Client: The target is a DUF2604 domain-containing protein from Alphaproteobacteria, possibly just one domain of it, and the binder is a nanobody.

Target sequence: MSDKSNHKKGDDHGDGGDKKVDLTLVVSSTEVTVKAKLEDTLLEVAEIALKKSENLGRPVADWVLRKEDGEELDLSRTVASYGFNDGDLLSLALKAGVAG

Starting nanobody: QVQLQESGGGLVQPGGSLRLSCAASGTISLTGLSGWYRQAPGKERELVASIDSEGYTYYAESVEGRFTISRDNVKNTLYLQMNSLKPEDTAMYYCRDKEDDSWGQGTQVTVSS

Modelled complex:
Amino acid sequence: MSDKSNHKKGDDHGDGGDKKVDLTLVVSSTEVTVKAKLEDTLLEVAEIALKKSENLGRPVADWVLRKEDGEELDLSRTVASYGFNDGDLLSLALKAGVAG
Amino acid sequence: QVQLQESGGGLVQPGGSLRLSCAASGTISLTGLSGWYRQAPGKERELVASIDSEGYTYYAESVEGRFTISRDNVKNTLYLQMNSLKPEDTAMYYCRDKEDDSWGQGTQVTVSS
């Protein structure tokens, strides 16, 4: 038996790091919801969405994350940097020409 | 109660190299989505590089081609090889494991003549 029961994994800190936003991502044709911490990067959001939509076996670098208005999002930046609201819709699609 | 520990930072001249290490101990495993992040004074923390559970890597545009992330499952250690360092790479570098929602304490990298 592992003695790892004392390990703390909390996201209930009382600072800004605990704030979350619900993002809806359309991954190709599959819609998933990601409850993202504001401190998370968009890379982490994309990885969670790919896992939830069972779009595995390709690197996240092959995908593009966009807002509804078509703006391409930078996966290295935090969720906080974009100022999302709950229920905001994003798309995650394979890059054009990836098959090349 | 720190279970991720970064090392390998320091002062280096432009064009130099450093190798950062992140040792995981206790119950933390670096087998999931793990990565290196950095924060310079007055700037937002940003992703530098990540490696996922399948071994696929991702790099910020500003470091692609110069930095290499890797993971040693035997030593339970995450690495960042940093080549061709530039002054803009100066920052505190942090290791993160998303599965355990854990951060290290950070290691300072300063690129200056």

Where do they meet?

Consultant: The target's site has an acidic patch (Glu39, Asp40, Glu44, Glu47) next to Lys37, a hydrophobic patch (Leu43, Val60, Ala61, Leu75), and a loop from Leu56 to Pro59. Numbering is sequential along each chain and follows no antibody scheme. Every structure and change in binding here is a computed prediction, unconfirmed by experiment. Each variant is built on, and compared with, the best design so far, the incumbent.

Client: The nanobody's Lys98, in CDR3, forms a salt bridge with target Asp40. What does K98Y do?

Consultant: Predicted affinity decreases sharply, and no reliable binding pose emerges. Losing a positive charge beside the acidic patch may contribute, as may the ring's bulk.

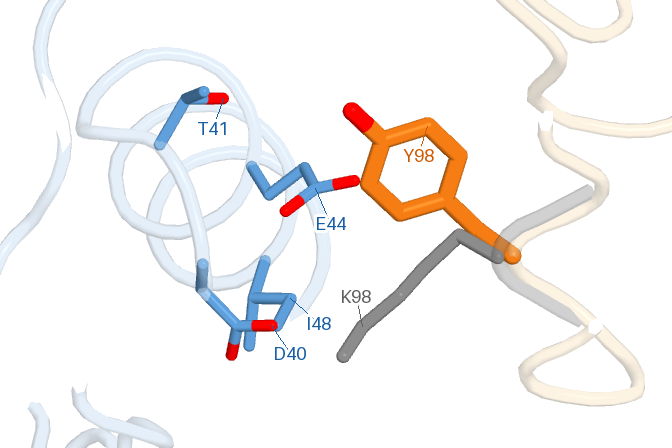
K98Y overlaid on the incumbent's pose, with the old side chain gray, the new one orange, and target Asp40, Glu44 and Ile48 blue. Here and below, any dashes link polar atoms that lie close in one sampled model; some don't hold up in repeat predictions, and the text doesn't count them.

Client: What about Y56K+R96N+S102P? In CDR2, Tyr56 lies along target Gly57, Arg58 and Pro59, hydrogen bonding to the Gly57 backbone. In CDR3, Arg96 pairs with target Glu39, Asp40 and Glu44, while Ser102 has no stable contact.

Consultant: This comes out far behind in the prediction and cannot be placed with confidence. Removing Arg96's salt bridges is a plausible cause, but the three effects cannot be separated.

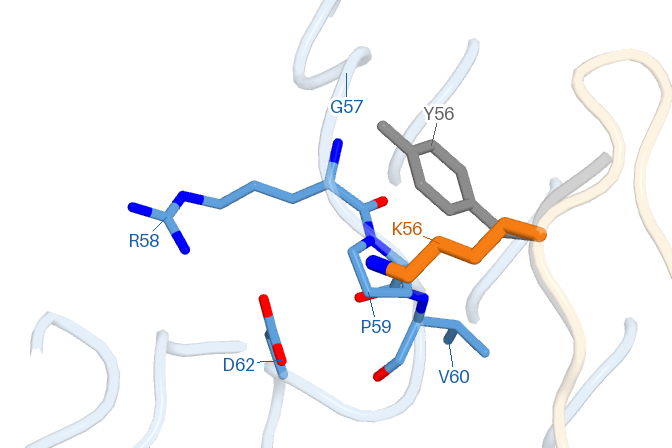
Y56K overlaid on the incumbent's pose, near target Gly57, Arg58 and Pro59.

Client: And K98F, again replacing the partner of target Asp40?

Consultant: It is expected to be a much weaker binder, with no clear pose. Phenylalanine fares like tyrosine, which suggests that a large, uncharged ring suits this spot poorly.

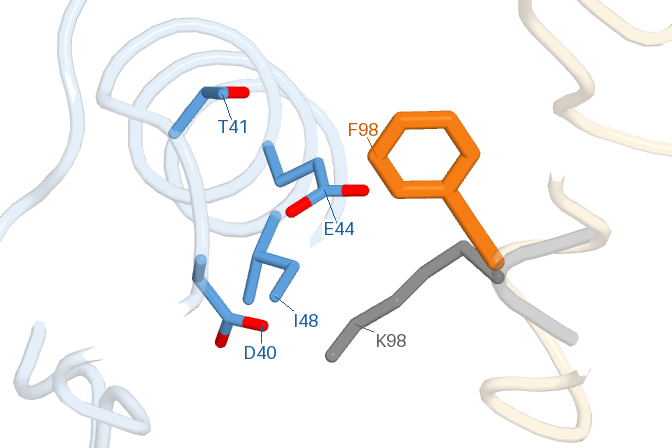
K98F overlaid on the incumbent's pose, near target Asp40, Thr41 and Glu44.

Client: Asp101 in CDR3 pairs with target Lys37 but also sits near the like-charged Glu39. How does D101N fare?

Consultant: Predicted affinity decreases. Asn101 only grazes those two residues, although the nanobody's Lys98 gains contact with target Glu44. The salt bridge seems to be worth more than relief from the repulsion.

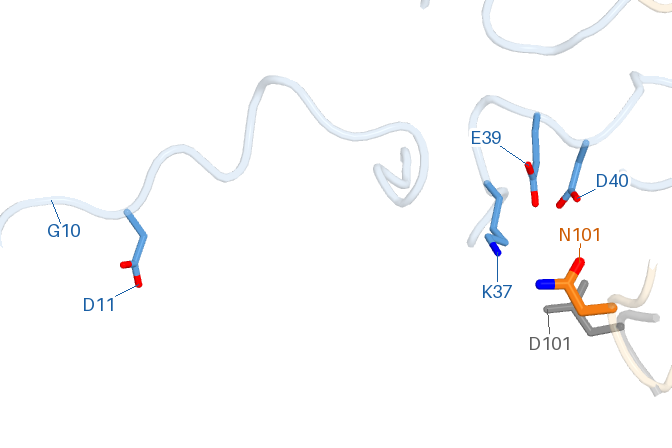
D101N with target Lys37, Glu39 and Asp40.

Client: Tyr58 in CDR2 rests against target Leu43, Val60, Ala61 and Leu75. What happens with Y58K?

Consultant: The substitution is expected to reduce affinity greatly, and the pose becomes uncertain. A flexible, charged side chain is probably a poor cover for this hydrophobic patch.

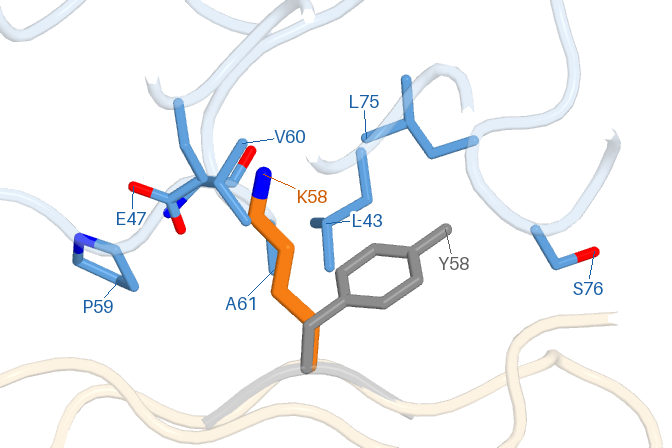
Y58K overlaid on the incumbent's pose, near target Leu43, Val60, Ala61 and Leu75.

Client: And Y58W, on that same patch?

Consultant: Predicted affinity is essentially unchanged, so tyrosine stays. Trp58 covers the same four target residues and also reaches Ser76. Either aromatic ring appears to serve.

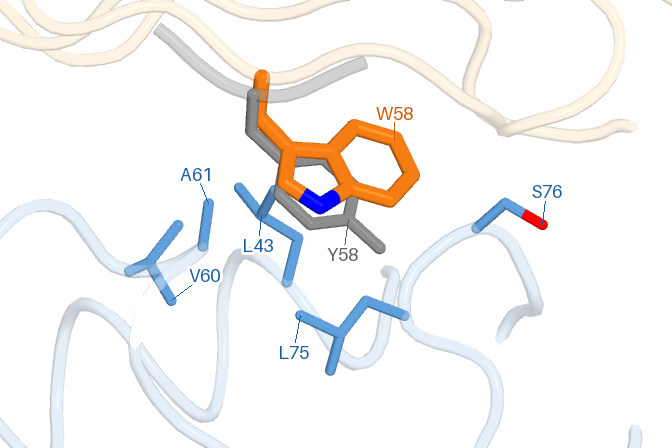
Y58W with target Leu43, Val60, Ala61, Leu75 and Ser76.

Client: What about R96K, where arginine bridges to target Glu39, Asp40 and Glu44?

Consultant: It scores below the incumbent in the prediction. Lys96 keeps only the Glu44 bridge. The nanobody's Tyr37 also loses its hydrogen bond to target Glu44, and Tyr56 its contact with target Arg58. In this pose, arginine's broad charged group probably engages several acids more easily.

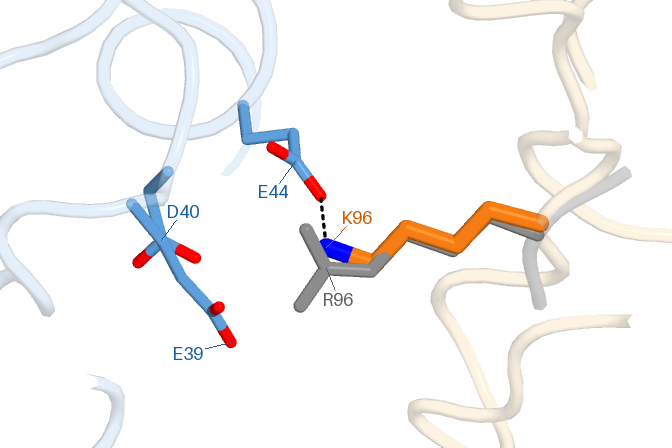
R96K with target Glu39, Asp40 and Glu44.

Client: Asp100 in CDR3 has no lasting contact with the target. What does D100E do?

Consultant: The two come out about level in the prediction, and aspartate stays. Glu100 likewise finds no steady partner.

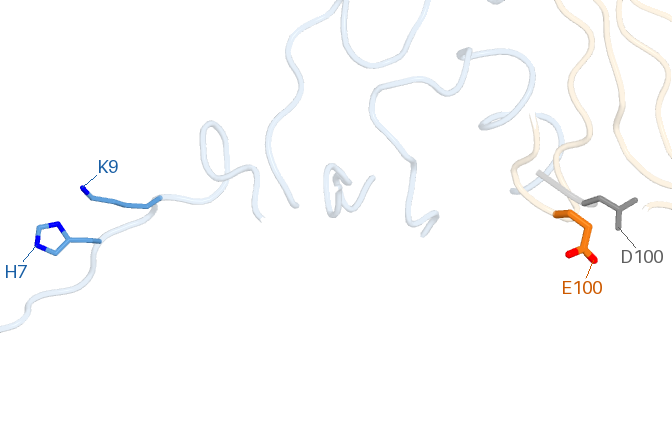
D100E with target His7 and Lys9.

Client: Asp52 in CDR2 sits close to another acid, target Glu47. How about D52W?

Consultant: Predicted affinity decreases steeply, with no dependable pose. Any relief from repulsion may be outweighed by the difficulty of fitting tryptophan there.

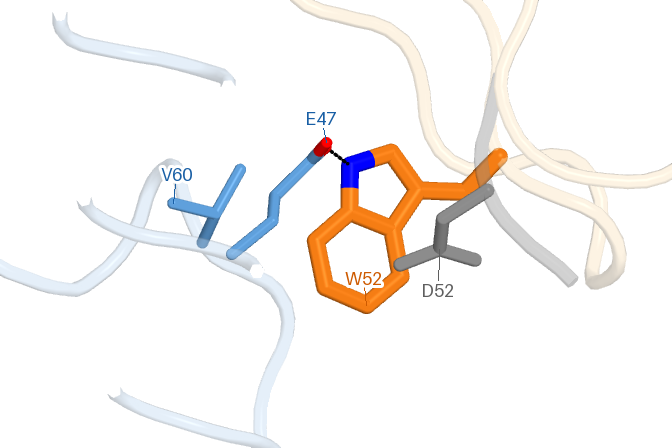
D52W with target Glu47 and Val60.

Client: What does Y56R do? The tyrosine lies along the target loop and bonds to its Gly57 backbone.

Consultant: Predicted affinity increases, making this the new incumbent. Arg56 hydrogen bonds to the backbone of target Leu56 and keeps contact with Pro59, while the nanobody's Lys98 gains contact with target Glu44. Arginine's reach may suit the loop, and its charge the acidic target.

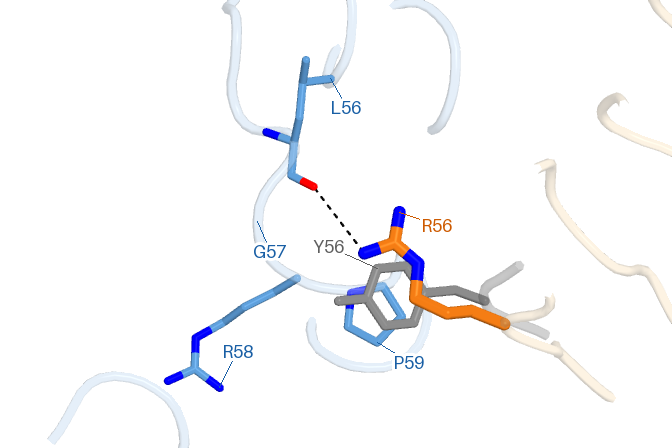
Y56R with target Leu56, Gly57, Arg58 and Pro59.

Client: Consider L33Y+Y58N+R96W. Leu33 in CDR1 touches target Glu47, Tyr58 covers the hydrophobic patch, and Arg96 now pairs with target Asp40 and Glu44.

Consultant: This is expected to be a far weaker binder, and its placement is unresolved. It gives up both the ring at 58 and the charge at 96, so no single substitution can be blamed.

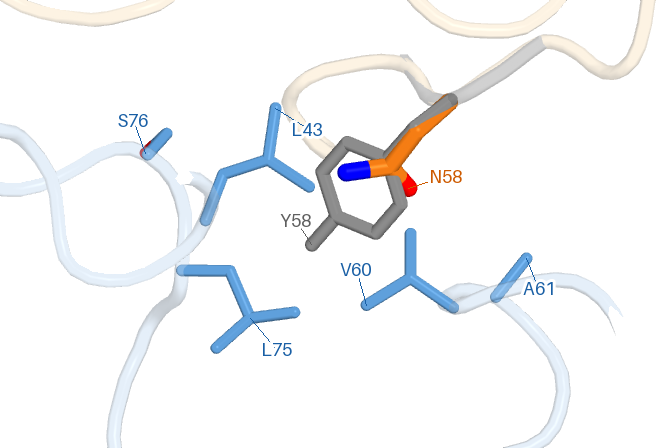
Y58N overlaid on the incumbent's pose, near target Leu43, Val60, Ala61 and Leu75.

Client: Ser50 in CDR2 just brushes target Leu43. What about S50Y?

Consultant: It comes out far behind in the prediction. Tyr50 presses against target Leu43 and Glu47, but the nanobody's Leu33 loses its contact with Glu47, and Arg96 ends up near the like-charged target Lys37. The ring may wedge into the interface and disturb its neighbours.

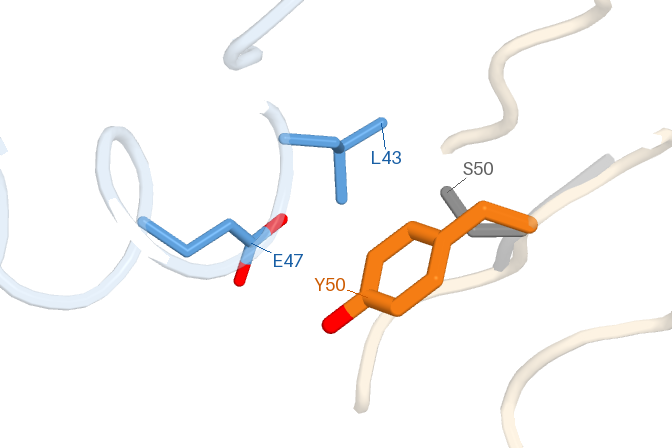
S50Y with target Leu43 and Glu47.

Client: And L33V+T57P+R96K? Leu33 touches target Glu47, Thr57 in CDR2 grazes target Ala61, and Arg96 pairs with target Asp40 and Glu44.

Consultant: The combination is expected to enhance affinity, and all three substitutions join Y56R in the incumbent. The pose shifts: Val33 and Pro57 only skim target Glu47 and Ala61 respectively, Lys96 pairs with target Asp40, and Lys98 gains a salt bridge to target Glu47. The nanobody's Asp52 no longer sits close to that acid, though Arg56 loses its backbone hydrogen bond and framework Leu47 its contact with target Thr41.

Better charge pairing around Glu47 may explain the gain. R96K alone is unfavorable in the starting design, so context may matter, and no one substitution can take the credit.

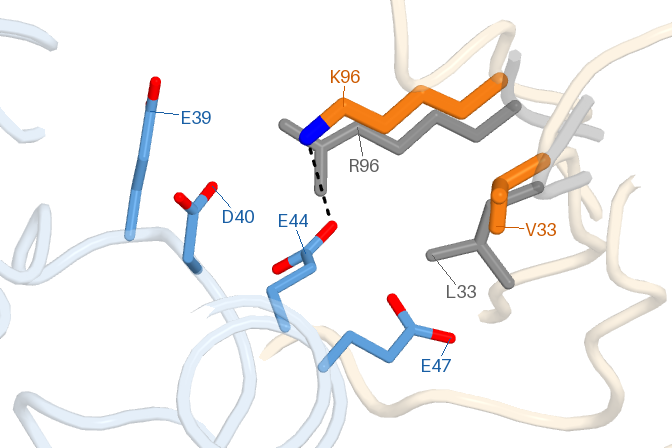
R96K and L33V with target Glu39, Asp40, Glu44 and Glu47.

Client: Arg56 now simply leans on target Pro59. What does R56D do?

Consultant: Predicted affinity decreases greatly. Asp56 still touches Pro59, so the contacts do not explain it. Longer-range repulsion from the acidic target is one possibility.

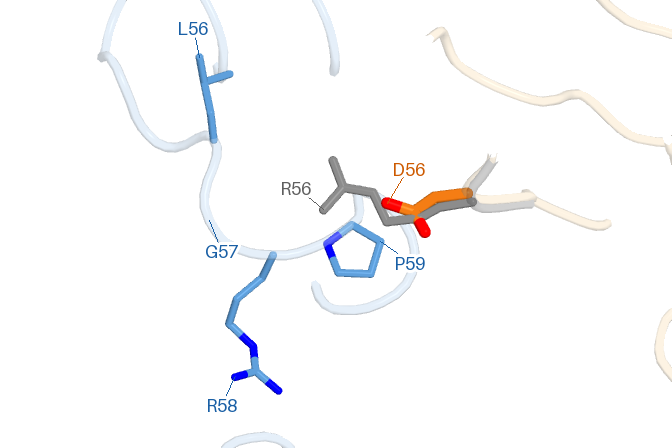
R56D with target Leu56, Gly57, Arg58 and Pro59.

Client: Lys98 now lies against target Glu44 and pairs with Glu47. How does K98H fare?

Consultant: It comes out ahead in the prediction and becomes the incumbent. His98 keeps the Glu44 contact and hydrogen bonds to Glu47, against which the nanobody's Val33 now settles too. A compact ring that donates a hydrogen bond seems to fit between these acids, so a permanent positive charge may be unnecessary in this pose.

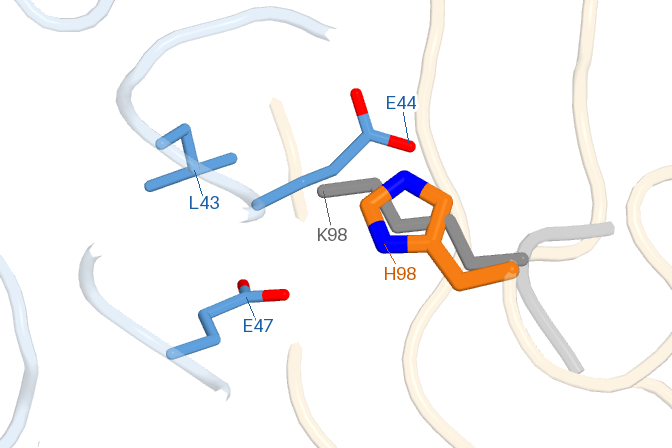
K98H with target Leu43, Glu44 and Glu47.

Client: What about R56T+Y58W+D101L? Arg56 touches target Pro59, Tyr58 covers the hydrophobic patch, and Asp101 pairs with target Lys37 while close to Asp40.

Consultant: It scores far below the incumbent, with no convincing predicted pose. Y58W alone is neutral in the starting design, so suspicion falls on losing Arg56 or the Lys37 bridge, though this variant isolates neither.

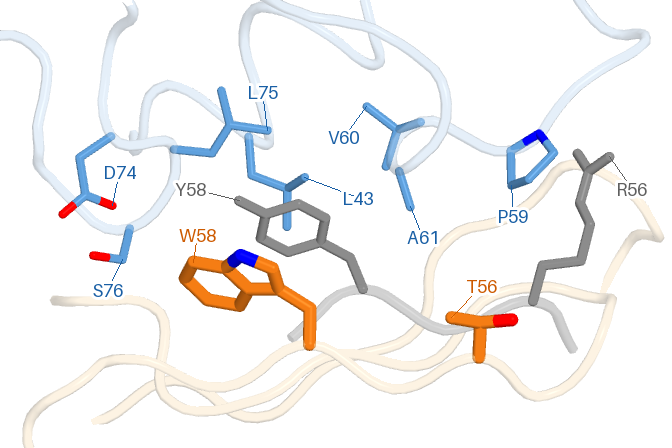
Y58W and R56T with target Leu43, Pro59, Val60, Ala61 and Leu75.

Client: And H98D, replacing the histidine that touches target Glu44 and bonds to Glu47?

Consultant: That is expected to reduce affinity severely, and the binding arrangement is uncertain. Aspartate would probably be repelled by both glutamates.

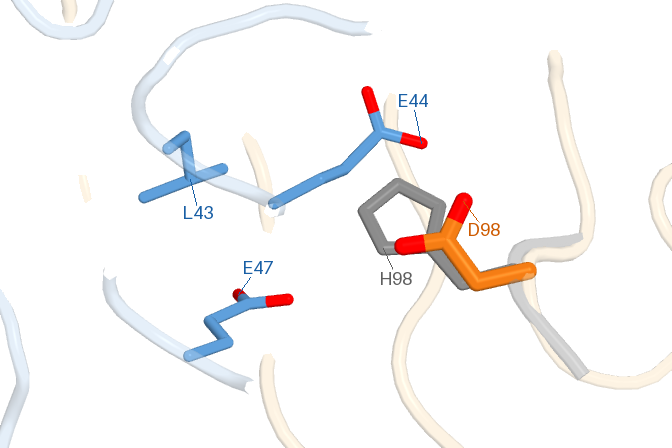
H98D overlaid on the incumbent's pose, near target Leu43, Glu44 and Glu47.

Client: How about H98N, facing those same two glutamates?

Consultant: It is expected to be a weaker binder, though the drop is smaller than with aspartate. Asn98 makes only faint contact with target Glu44 and lacks the bond to Glu47. It may be too short to stand in for histidine.

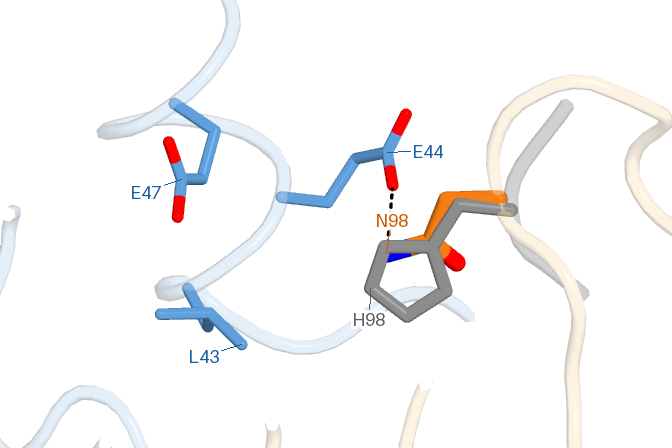
H98N with target Leu43, Glu44 and Glu47.

Client: Ser50 now lightly touches target Leu43 and Glu47. What does S50L do?

Consultant: Predicted affinity decreases sharply, and no trustworthy pose emerges. Together with the tyrosine result, this suggests there is little room at position 50.

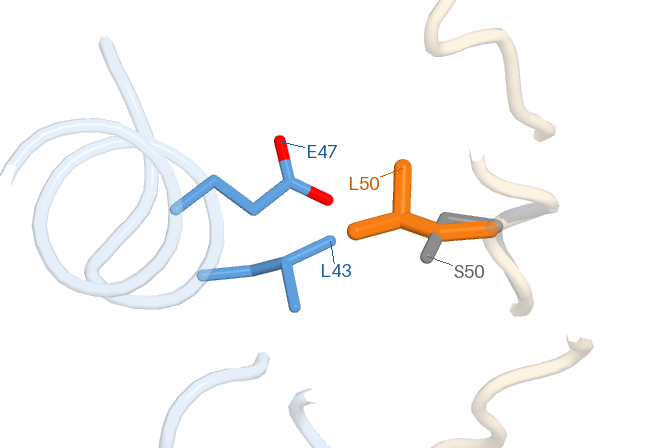
S50L overlaid on the incumbent's pose, near target Leu43 and Glu47.

Client: Which design is best overall?

Consultant: The one carrying L33V+Y56R+T57P+R96K+K98H. It is expected to be a much stronger binder than the start, and its interface is modelled with confidence.

Final nanobody: QVQLQESGGGLVQPGGSLRLSCAASGTISLTGVSGWYRQAPGKERELVASIDSEGRPYYAESVEGRFTISRDNVKNTLYLQMNSLKPEDTAMYYCKDHEDDSWGQGTQVTVSS

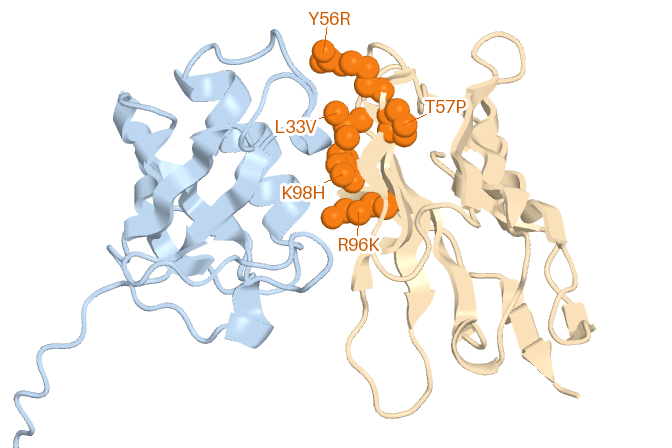
The whole final complex, with the target pale blue, the nanobody pale orange, and side chains that differ from the start as orange spheres.

Client: So what does this target want from a binder?

Consultant: The predictions favor an aromatic ring at nanobody position 58, over target Leu43, Val60, Ala61 and Leu75. Facing the acidic patch, they favor positive charge or hydrogen bond donors: Lys96 for target Asp40 and Glu44, and His98 for target Glu44 and Glu47, with Val33 alongside. They also prefer arginine at 56, by target Pro59, and aspartate at 101, paired with target Lys37.

The framework contributes modelled contacts that no variant tests: Tyr37 with target Thr41, Leu47 with target Leu43 and Ser76, and the nanobody's own Glu44 with target Arg77.

The predictions argue against acids at nanobody positions 56 and 98, lysine at 58, bulky side chains at 50 and 52, and giving up the salt bridges at 96 and 101. Phenylalanine and tyrosine at 98 are also disfavored, at least in the starting design.